# Nanobody design review: nucleoside 2-deoxyribosyltransferase

The target is a bacterial nucleoside 2-deoxyribosyltransferase: MRYYIAYKFLDSDKEILKKRLGIISDMIEETGNTAFIFYRDTQNRGAISTPTDQIIRQAFIEVKKSDIIVAFIESGEKSEGMLLEVGYAKALGKKLVLLIRKWIDLRFLRALADEIIEFDTIEDMEIKKQLQFVITHQLIKY

The starting nanobody, numbered sequentially rather than by an antibody scheme: QVQLVESGGGLVQAEGSLRLSCLVSGDTSNYHSMGWYRQAPGKQREFVARIDDKGITAYADSVRGRFTISKDNSKKTLYLQMGSLQPEDTAVYYCRLNSGYSYWGQGTQVTVSS

Structure prediction before any mutation:
């Protein structure tokens, strides 16, 4: 199955974010599934910014190709892009896994989630086990 | 742009050995991990081995003790040393670079005859 990883790009520490996304990607790929991460930073590195509508349109194409959406949430600050991606995915009937730091109260996202994994530290081996368990036991063939 | 080219595949008899290489070109200054995956006909792609940016390794249970992953940063090359090969190891082997974004090679065929 193909997993789309939604995350907050703006105002994030890019090095820390890339490392944490790398951990999530490894965990998904090592279960025999495909992880997809739409890197908006690489879209802007060529000294020419990609227009906002092209970024959103490409993200929606990749969400539509995906079977499951993982929303990775490290802060209570809202991400317009992530909210749009999750809303589109749910409208298409995709499963939502919410990978969320403890104590963050995003009530609508929590209400839409098919699975919720709460973490203090994403590098924790217990979180890796929980994610692998959800992946291996949640996968319903479409 | 990152490109990965696998080599070292081929036909080998059971209990034999092979060393796969993956040459990495392009901007690879910041990555989380590199790894090997394999896909046999009619089967899902499966994890073989991973090495992270700190040199910490992980292996699938099916290859533990038989395969060794390593890297040479000066040559920009990832290796997979495969020993005690069995017919069940027959697959196309893929190199992966994970910079938070996954880059994949086109694969190299490994065939283990009984």

Every structure here is predicted, and every binding outcome is inferred from those predictions rather than measured.

## His32→Asn and Tyr101→Leu

For His32→Asn with Tyr101→Leu, the model expects binding to fall sharply against the template, the best design so far (here the starting nanobody). In the template, CDR1 His32 rests on target Gly22 and hydrogen-bonds to target Asp26, while CDR3 Tyr101 meets target Tyr39 through packing and a backbone hydrogen bond. The mutant cannot be placed reliably, and neither edit can be blamed alone.

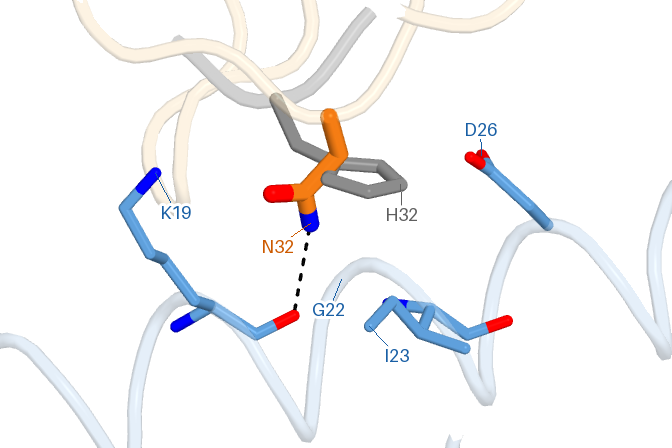
His32→Asn near target Gly22 and Asp26, with the old side chain gray, the new one orange and target residues blue. Only one of the repeated predictions is pictured each time, with dashes for its possible hydrogen bonds; the text counts only contacts that most of the models share.

## Ala58→Tyr and Tyr101→Asn

Against the template, Ala58→Tyr with Tyr101→Asn is predicted to be far worse. Ala58 in CDR2 has no consistent partner, and the mutant has no dependable binding mode. Added bulk at 58 or lost aromatic packing on target Tyr39 could be responsible.

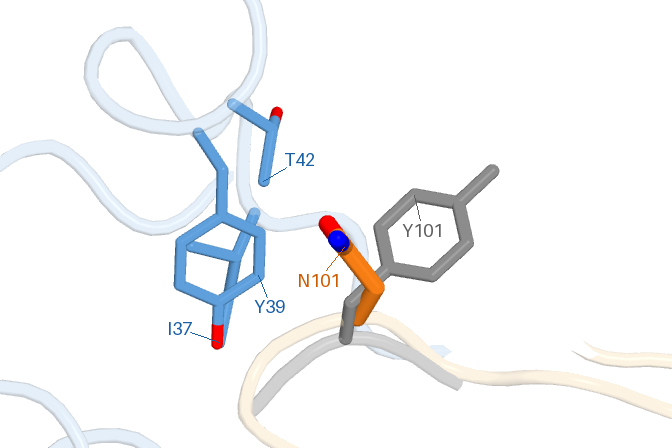
Tyr101→Asn, overlaid on the template's pose, near target Ile37, Tyr39 and Thr42.

## Gly100→Arg and Tyr101→Lys

Relative to the template, Gly100→Arg with Tyr101→Lys greatly weakens the predicted association. Both original residues hydrogen-bond through their backbones to target Tyr39, whereas the mutant's placement is uncertain. The loop may need glycine's flexibility, or may tolerate positive charge poorly.

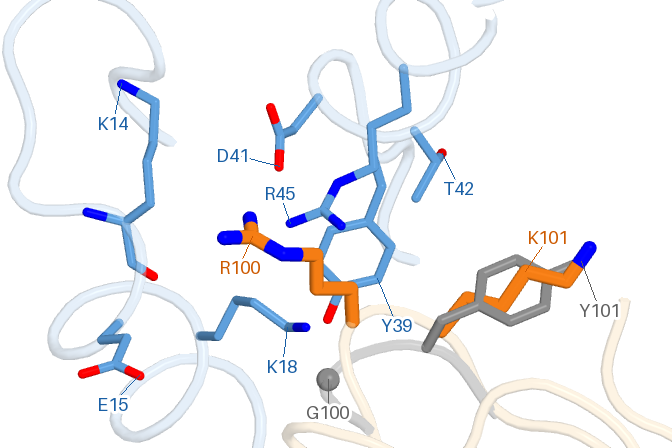
Gly100→Arg and Tyr101→Lys, overlaid on the template's pose, near target Lys18, Tyr39 and Arg45.

## Arg96→Lys

In the Arg96→Lys mutant, modelled binding is much weaker than in the template. CDR3 Arg96 engages a target helix, hydrogen-bonding to Ser25, forming a salt bridge with Asp26 and leaning on Glu29. Lysine keeps the charge but yields no convincing complex, suggesting that arginine's reach and broad guanidinium group matter.

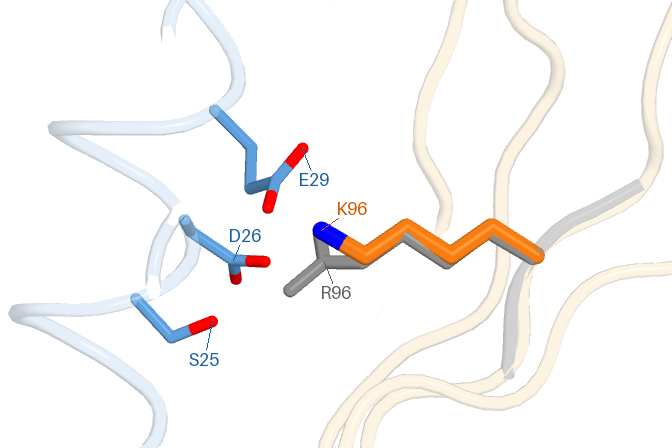
Arg96→Lys, overlaid on the template's pose, beside target Ser25, Asp26 and Glu29.

## Ser33→His

Ser33→His is a probable impairment, predicted to be large. The small CDR1 serine hydrogen-bonds to target Asp26; with histidine, the binder has no clear position. A ring may be too bulky here.

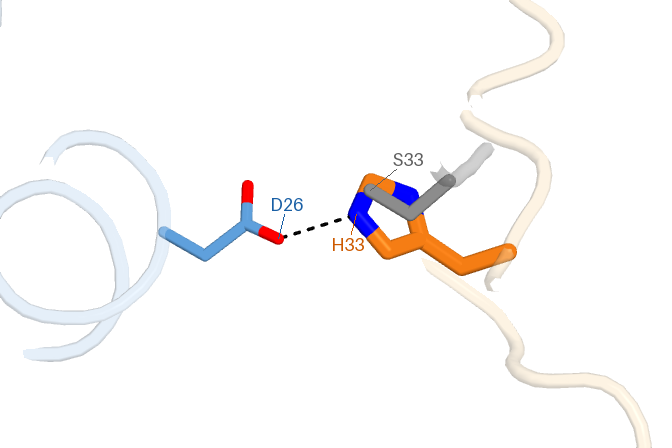
Ser33→His beside target Asp26.

## Asn30→Ile and Tyr101→Glu

For Asn30→Ile with Tyr101→Glu, the model expects binding to rise, and both edits enter the template. Binder Asn30 grazes target Glu15 and Lys18, while isoleucine brushes only Glu15. Glu101 still lies against target Tyr39 but loses the backbone hydrogen bond.

Elsewhere, binder His32 gains packing on target Asp26, and framework Tyr37 and Phe47 gain a hydrogen bond and packing, respectively, with target Glu29. Binder Arg96 loses its bond to target Ser25. The benefit may come from this resettling, and cannot be assigned to either edit here.

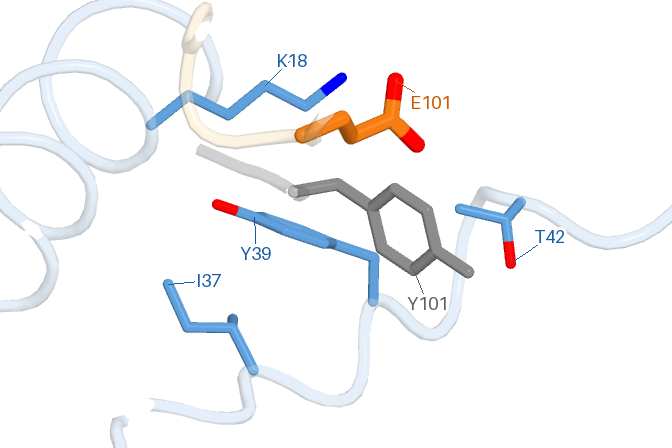
Tyr101→Glu near target Lys18, Tyr39 and Thr42.

## Lys54→Gly and Glu101→Gly

Against the new template, Lys54→Gly with Glu101→Gly is computed to be far worse. CDR2 Lys54 has no regular contact, while Glu101 rests on target Tyr39. No reliable complex emerges, perhaps because that packing disappears or the glycines loosen their loops.

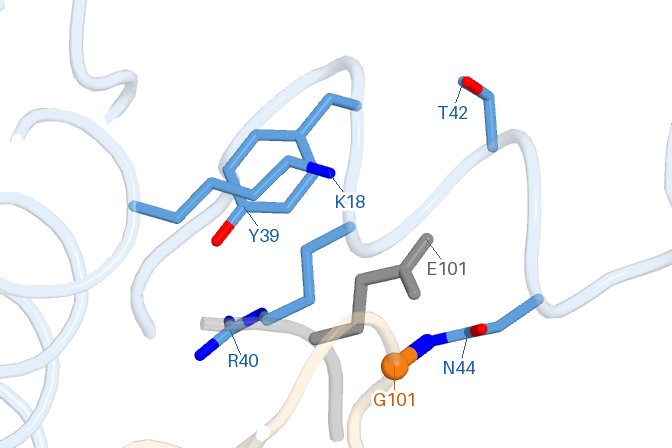
Glu101→Gly near target Lys18, Tyr39 and Arg40.

## Arg50→Gln

Relative to the template, Arg50→Gln severely weakens the predicted association. CDR2 Arg50 lies across target Asp26 and Glu30, forming a salt bridge with the latter. Shorter, neutral glutamine leaves the docking unresolved, suggesting that this acidic patch needs a long, positive partner.

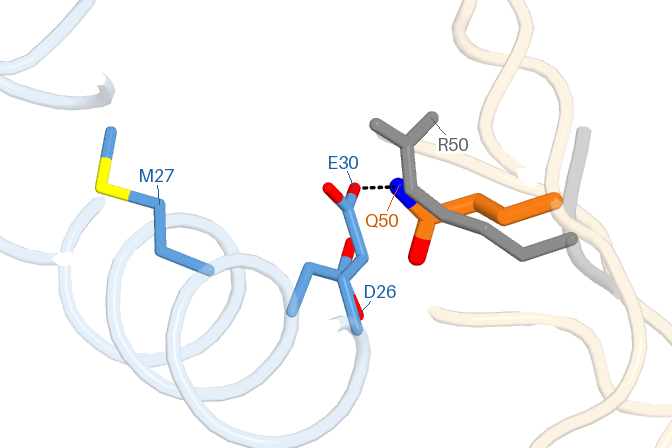
Arg50→Gln beside target Asp26, Met27 and Glu30.

## Glu101→Asn

In the Glu101→Asn mutant, expected binding is far weaker than in the template. Glutamate sits against target Tyr39, whereas asparagine gives no trustworthy arrangement. Length, negative charge or both may matter.

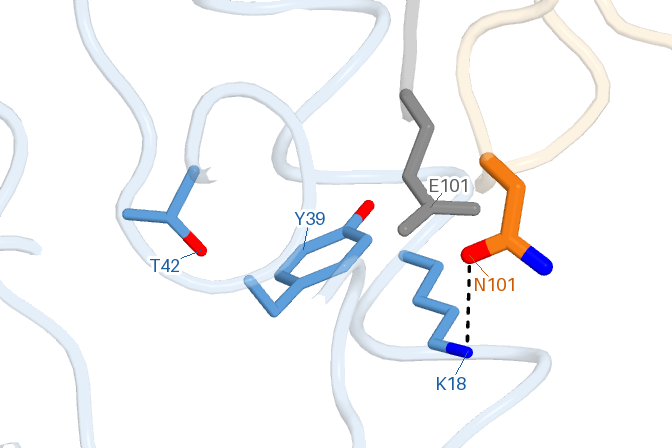
Glu101→Asn near target Lys18, Tyr39 and Thr42.

## Ser33→Arg

Ser33→Arg is a probable impairment, and a severe one in the model. Arginine could in principle replace serine's hydrogen bond to target Asp26 with a salt bridge, yet no credible complex forms. As with histidine, size is a plausible obstacle.

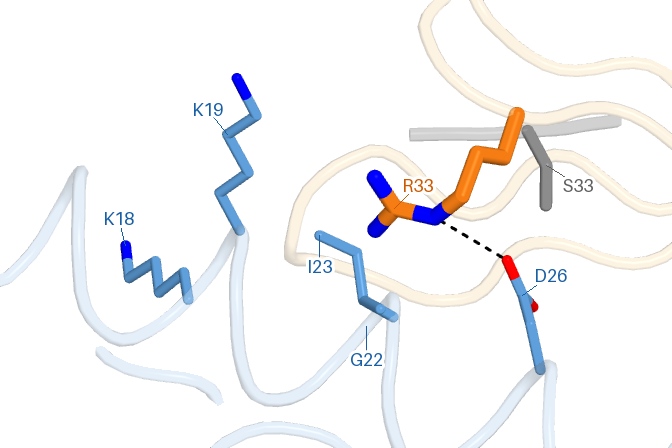
Ser33→Arg near target Lys19, Gly22 and Asp26.

## Asp53→Gln and Ser99→Gly

For Asp53→Gln with Ser99→Gly, the model expects binding to fall steeply. CDR2 Asp53 forms a salt bridge with target Lys19, and CDR3 Ser99 only skims target Lys18. The mutant's position is uncertain, and a lost charge pair or a floppier CDR3 could explain it.

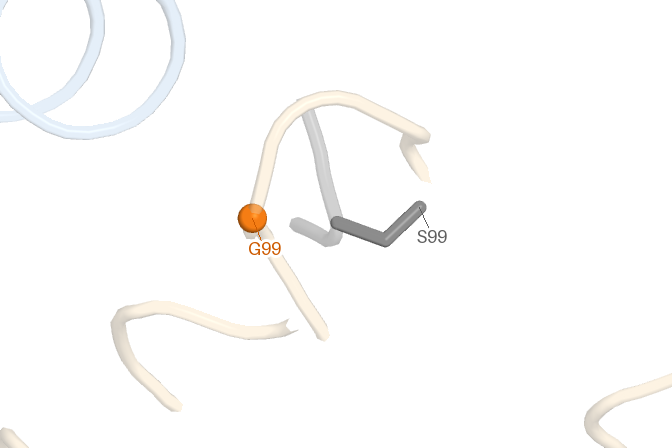
Ser99→Gly, with no target residue close enough to draw.

## His32→Phe and Ser33→Tyr

Against the template, His32→Phe with Ser33→Tyr is predicted to be much worse. Both original residues hydrogen-bond to target Asp26, and His32 also lies against target Gly22, Ile23 and Asp26. The aromatic pair cannot be docked with confidence. Crowding at 33 would fit the earlier mutants, though phenylalanine may contribute.

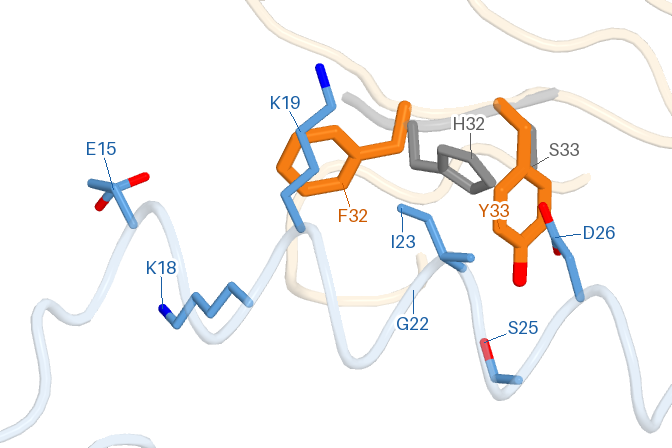
His32→Phe and Ser33→Tyr, overlaid on the template's pose, near target Gly22, Ile23 and Asp26.

## Ser102→Asn

Relative to the template, Ser102→Asn strengthens the predicted association and is carried forward. Serine has no lasting partner, while the longer asparagine reaches target Arg40, plausibly extending CDR3's hold.

The gain comes despite binder Arg96 now sitting near the like-charged target Arg40. The binder also gives up His32's packing on target Gly22, Tyr37's packing on target Glu29 and Asn98's hydrogen bond to target Ser25.

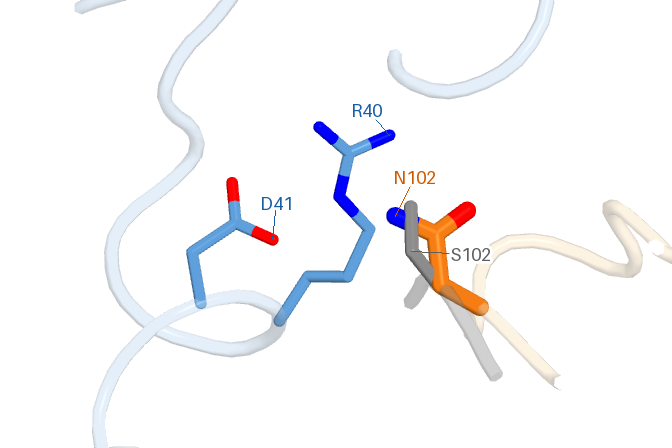
Ser102→Asn beside target Arg40 and Asp41.

## Asn102→His

In the Asn102→His mutant, computed binding is much weaker than in the template. Asparagine's contact with target Arg40 gives way to an ill-defined complex. The bulkier ring may fit poorly where a compact amide sits well.

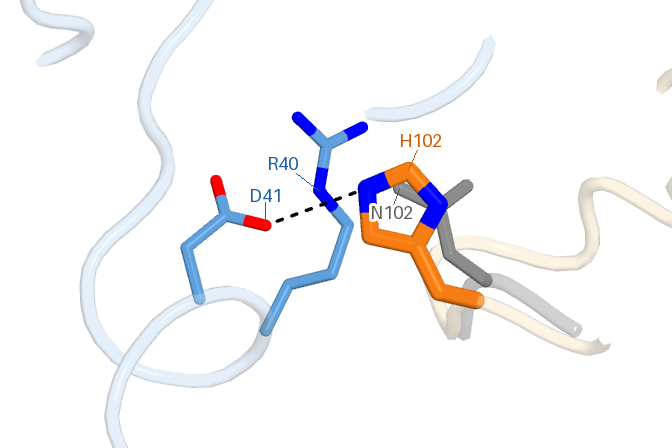
Asn102→His beside target Arg40 and Asp41.

## Glu101→Tyr

Glu101→Tyr, which restores the starting residue, is a probable impairment, predicted to be large. In this template, Glu101 forms salt bridges with target Lys18 and Arg45 besides touching target Tyr39. Tyrosine cannot make those charge pairs, and the mutant has no settled placement. Since tyrosine is accommodated in the starting nanobody, its cost probably depends on the surrounding edits.

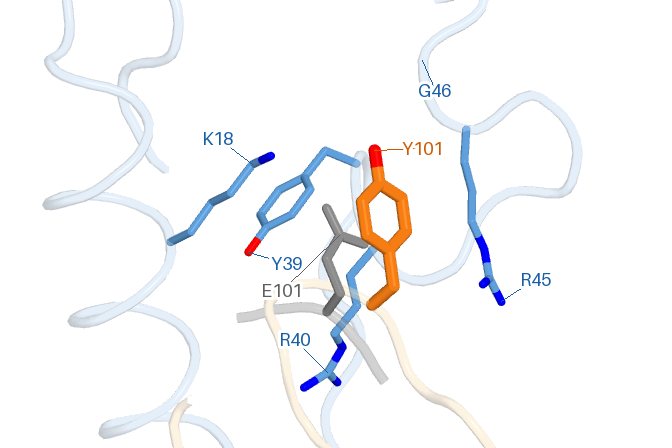
Glu101→Tyr among target Lys18, Tyr39 and Arg45.

## Ser33→Tyr and Asn102→Thr

For Ser33→Tyr with Asn102→Thr, the model expects binding to drop heavily. The edits replace the serine bonded to target Asp26 and the asparagine resting on target Arg40, leaving no dependable pose. Bulk at 33 is again suspect, but threonine's own effect is unknown.

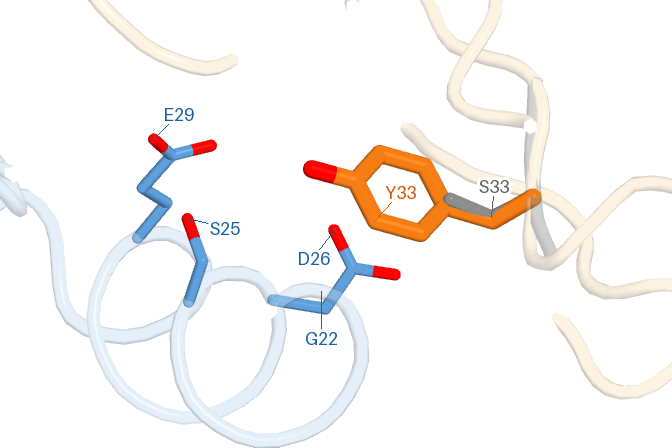
Ser33→Tyr, overlaid on the template's pose, near target Ser25, Asp26 and Glu29.

## Ala58→Lys

Against the template, Ala58→Lys is predicted to be worse. Alanine by now touches target Glu30. Lysine does too, without forming a salt bridge, and binder Arg50 gains packing on the same residue. These contacts do not explain the decline.

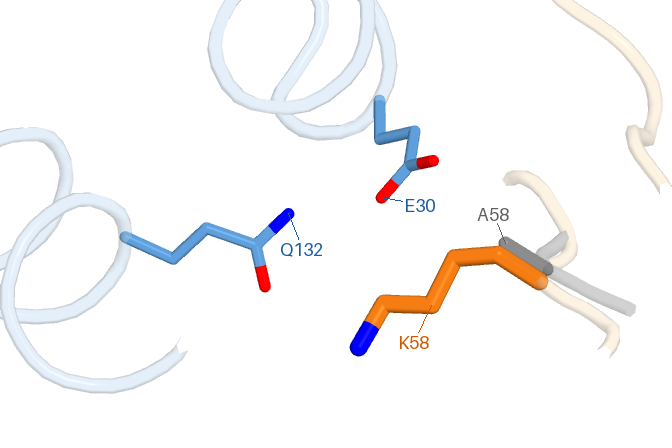
Ala58→Lys near target Glu30 and Gln132.

## His32→Val

Relative to the template, His32→Val strengthens the modelled association and is kept. Histidine at this stage only rests on target Lys19, with no hydrogen bond to target Asp26 left to lose. Valine keeps that packing and adds target Ile23, suggesting that a compact hydrophobic group suits this stretch of helix.

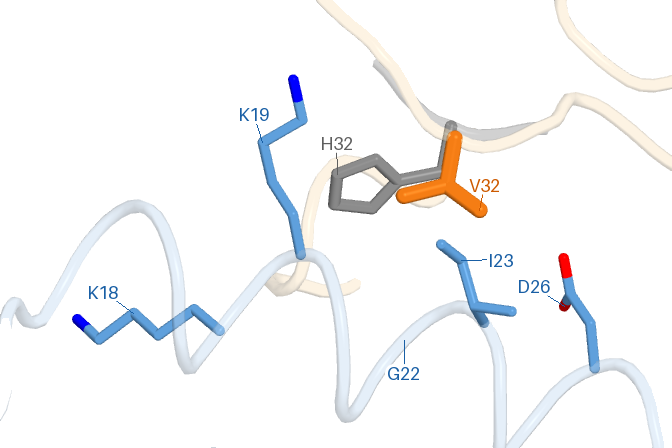
His32→Val near target Lys19, Gly22 and Ile23.

## Asn30→Ile, His32→Val, Tyr101→Glu and Ser102→Asn together

The best design carries these four edits, has a confidently modelled interface and is predicted to bind far better than the starting nanobody: QVQLVESGGGLVQAEGSLRLSCLVSGDTSIYVSMGWYRQAPGKQREFVARIDDKGITAYADSVRGRFTISKDNSKKTLYLQMGSLQPEDTAVYYCRLNSGENYWGQGTQVTVSS

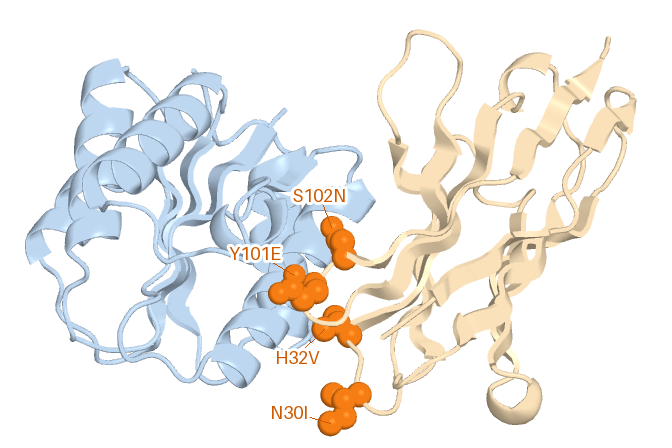
The whole final complex, with the target pale blue, the binder pale orange and side chains that differ from the start as orange spheres.

## What this target wants

The predictions favor positive and polar side chains facing the target's acidic helix. Binder Arg96 pairs with target Asp26 and Glu29, and binder Arg50 with target Glu30. Binder Ser33 and Asn98 hydrogen-bond to target Asp26, and binder Tyr37 to target Glu29.

Nonpolar packing flanks this core. Binder Phe47 and Ala58 meet target Glu30, while binder Ile30 and Val32 meet target Lys19, with the valine also reaching target Ile23. Ile30's separate contribution is untested.

In CDR3, the favored arrangement has Gly100's backbone bonded to target Tyr39, a glutamate at 101 pairing with target Lys18 and Arg45, and a compact amide at 102 against target Arg40.

The predictions argue against enlarging binder Ser33, and against glutamine at 50, lysine at 58 or 96, asparagine or tyrosine in place of Glu101, and histidine at 102. Even beside the acidic helix, positive charge appears useful only when the side chain's size and shape also fit.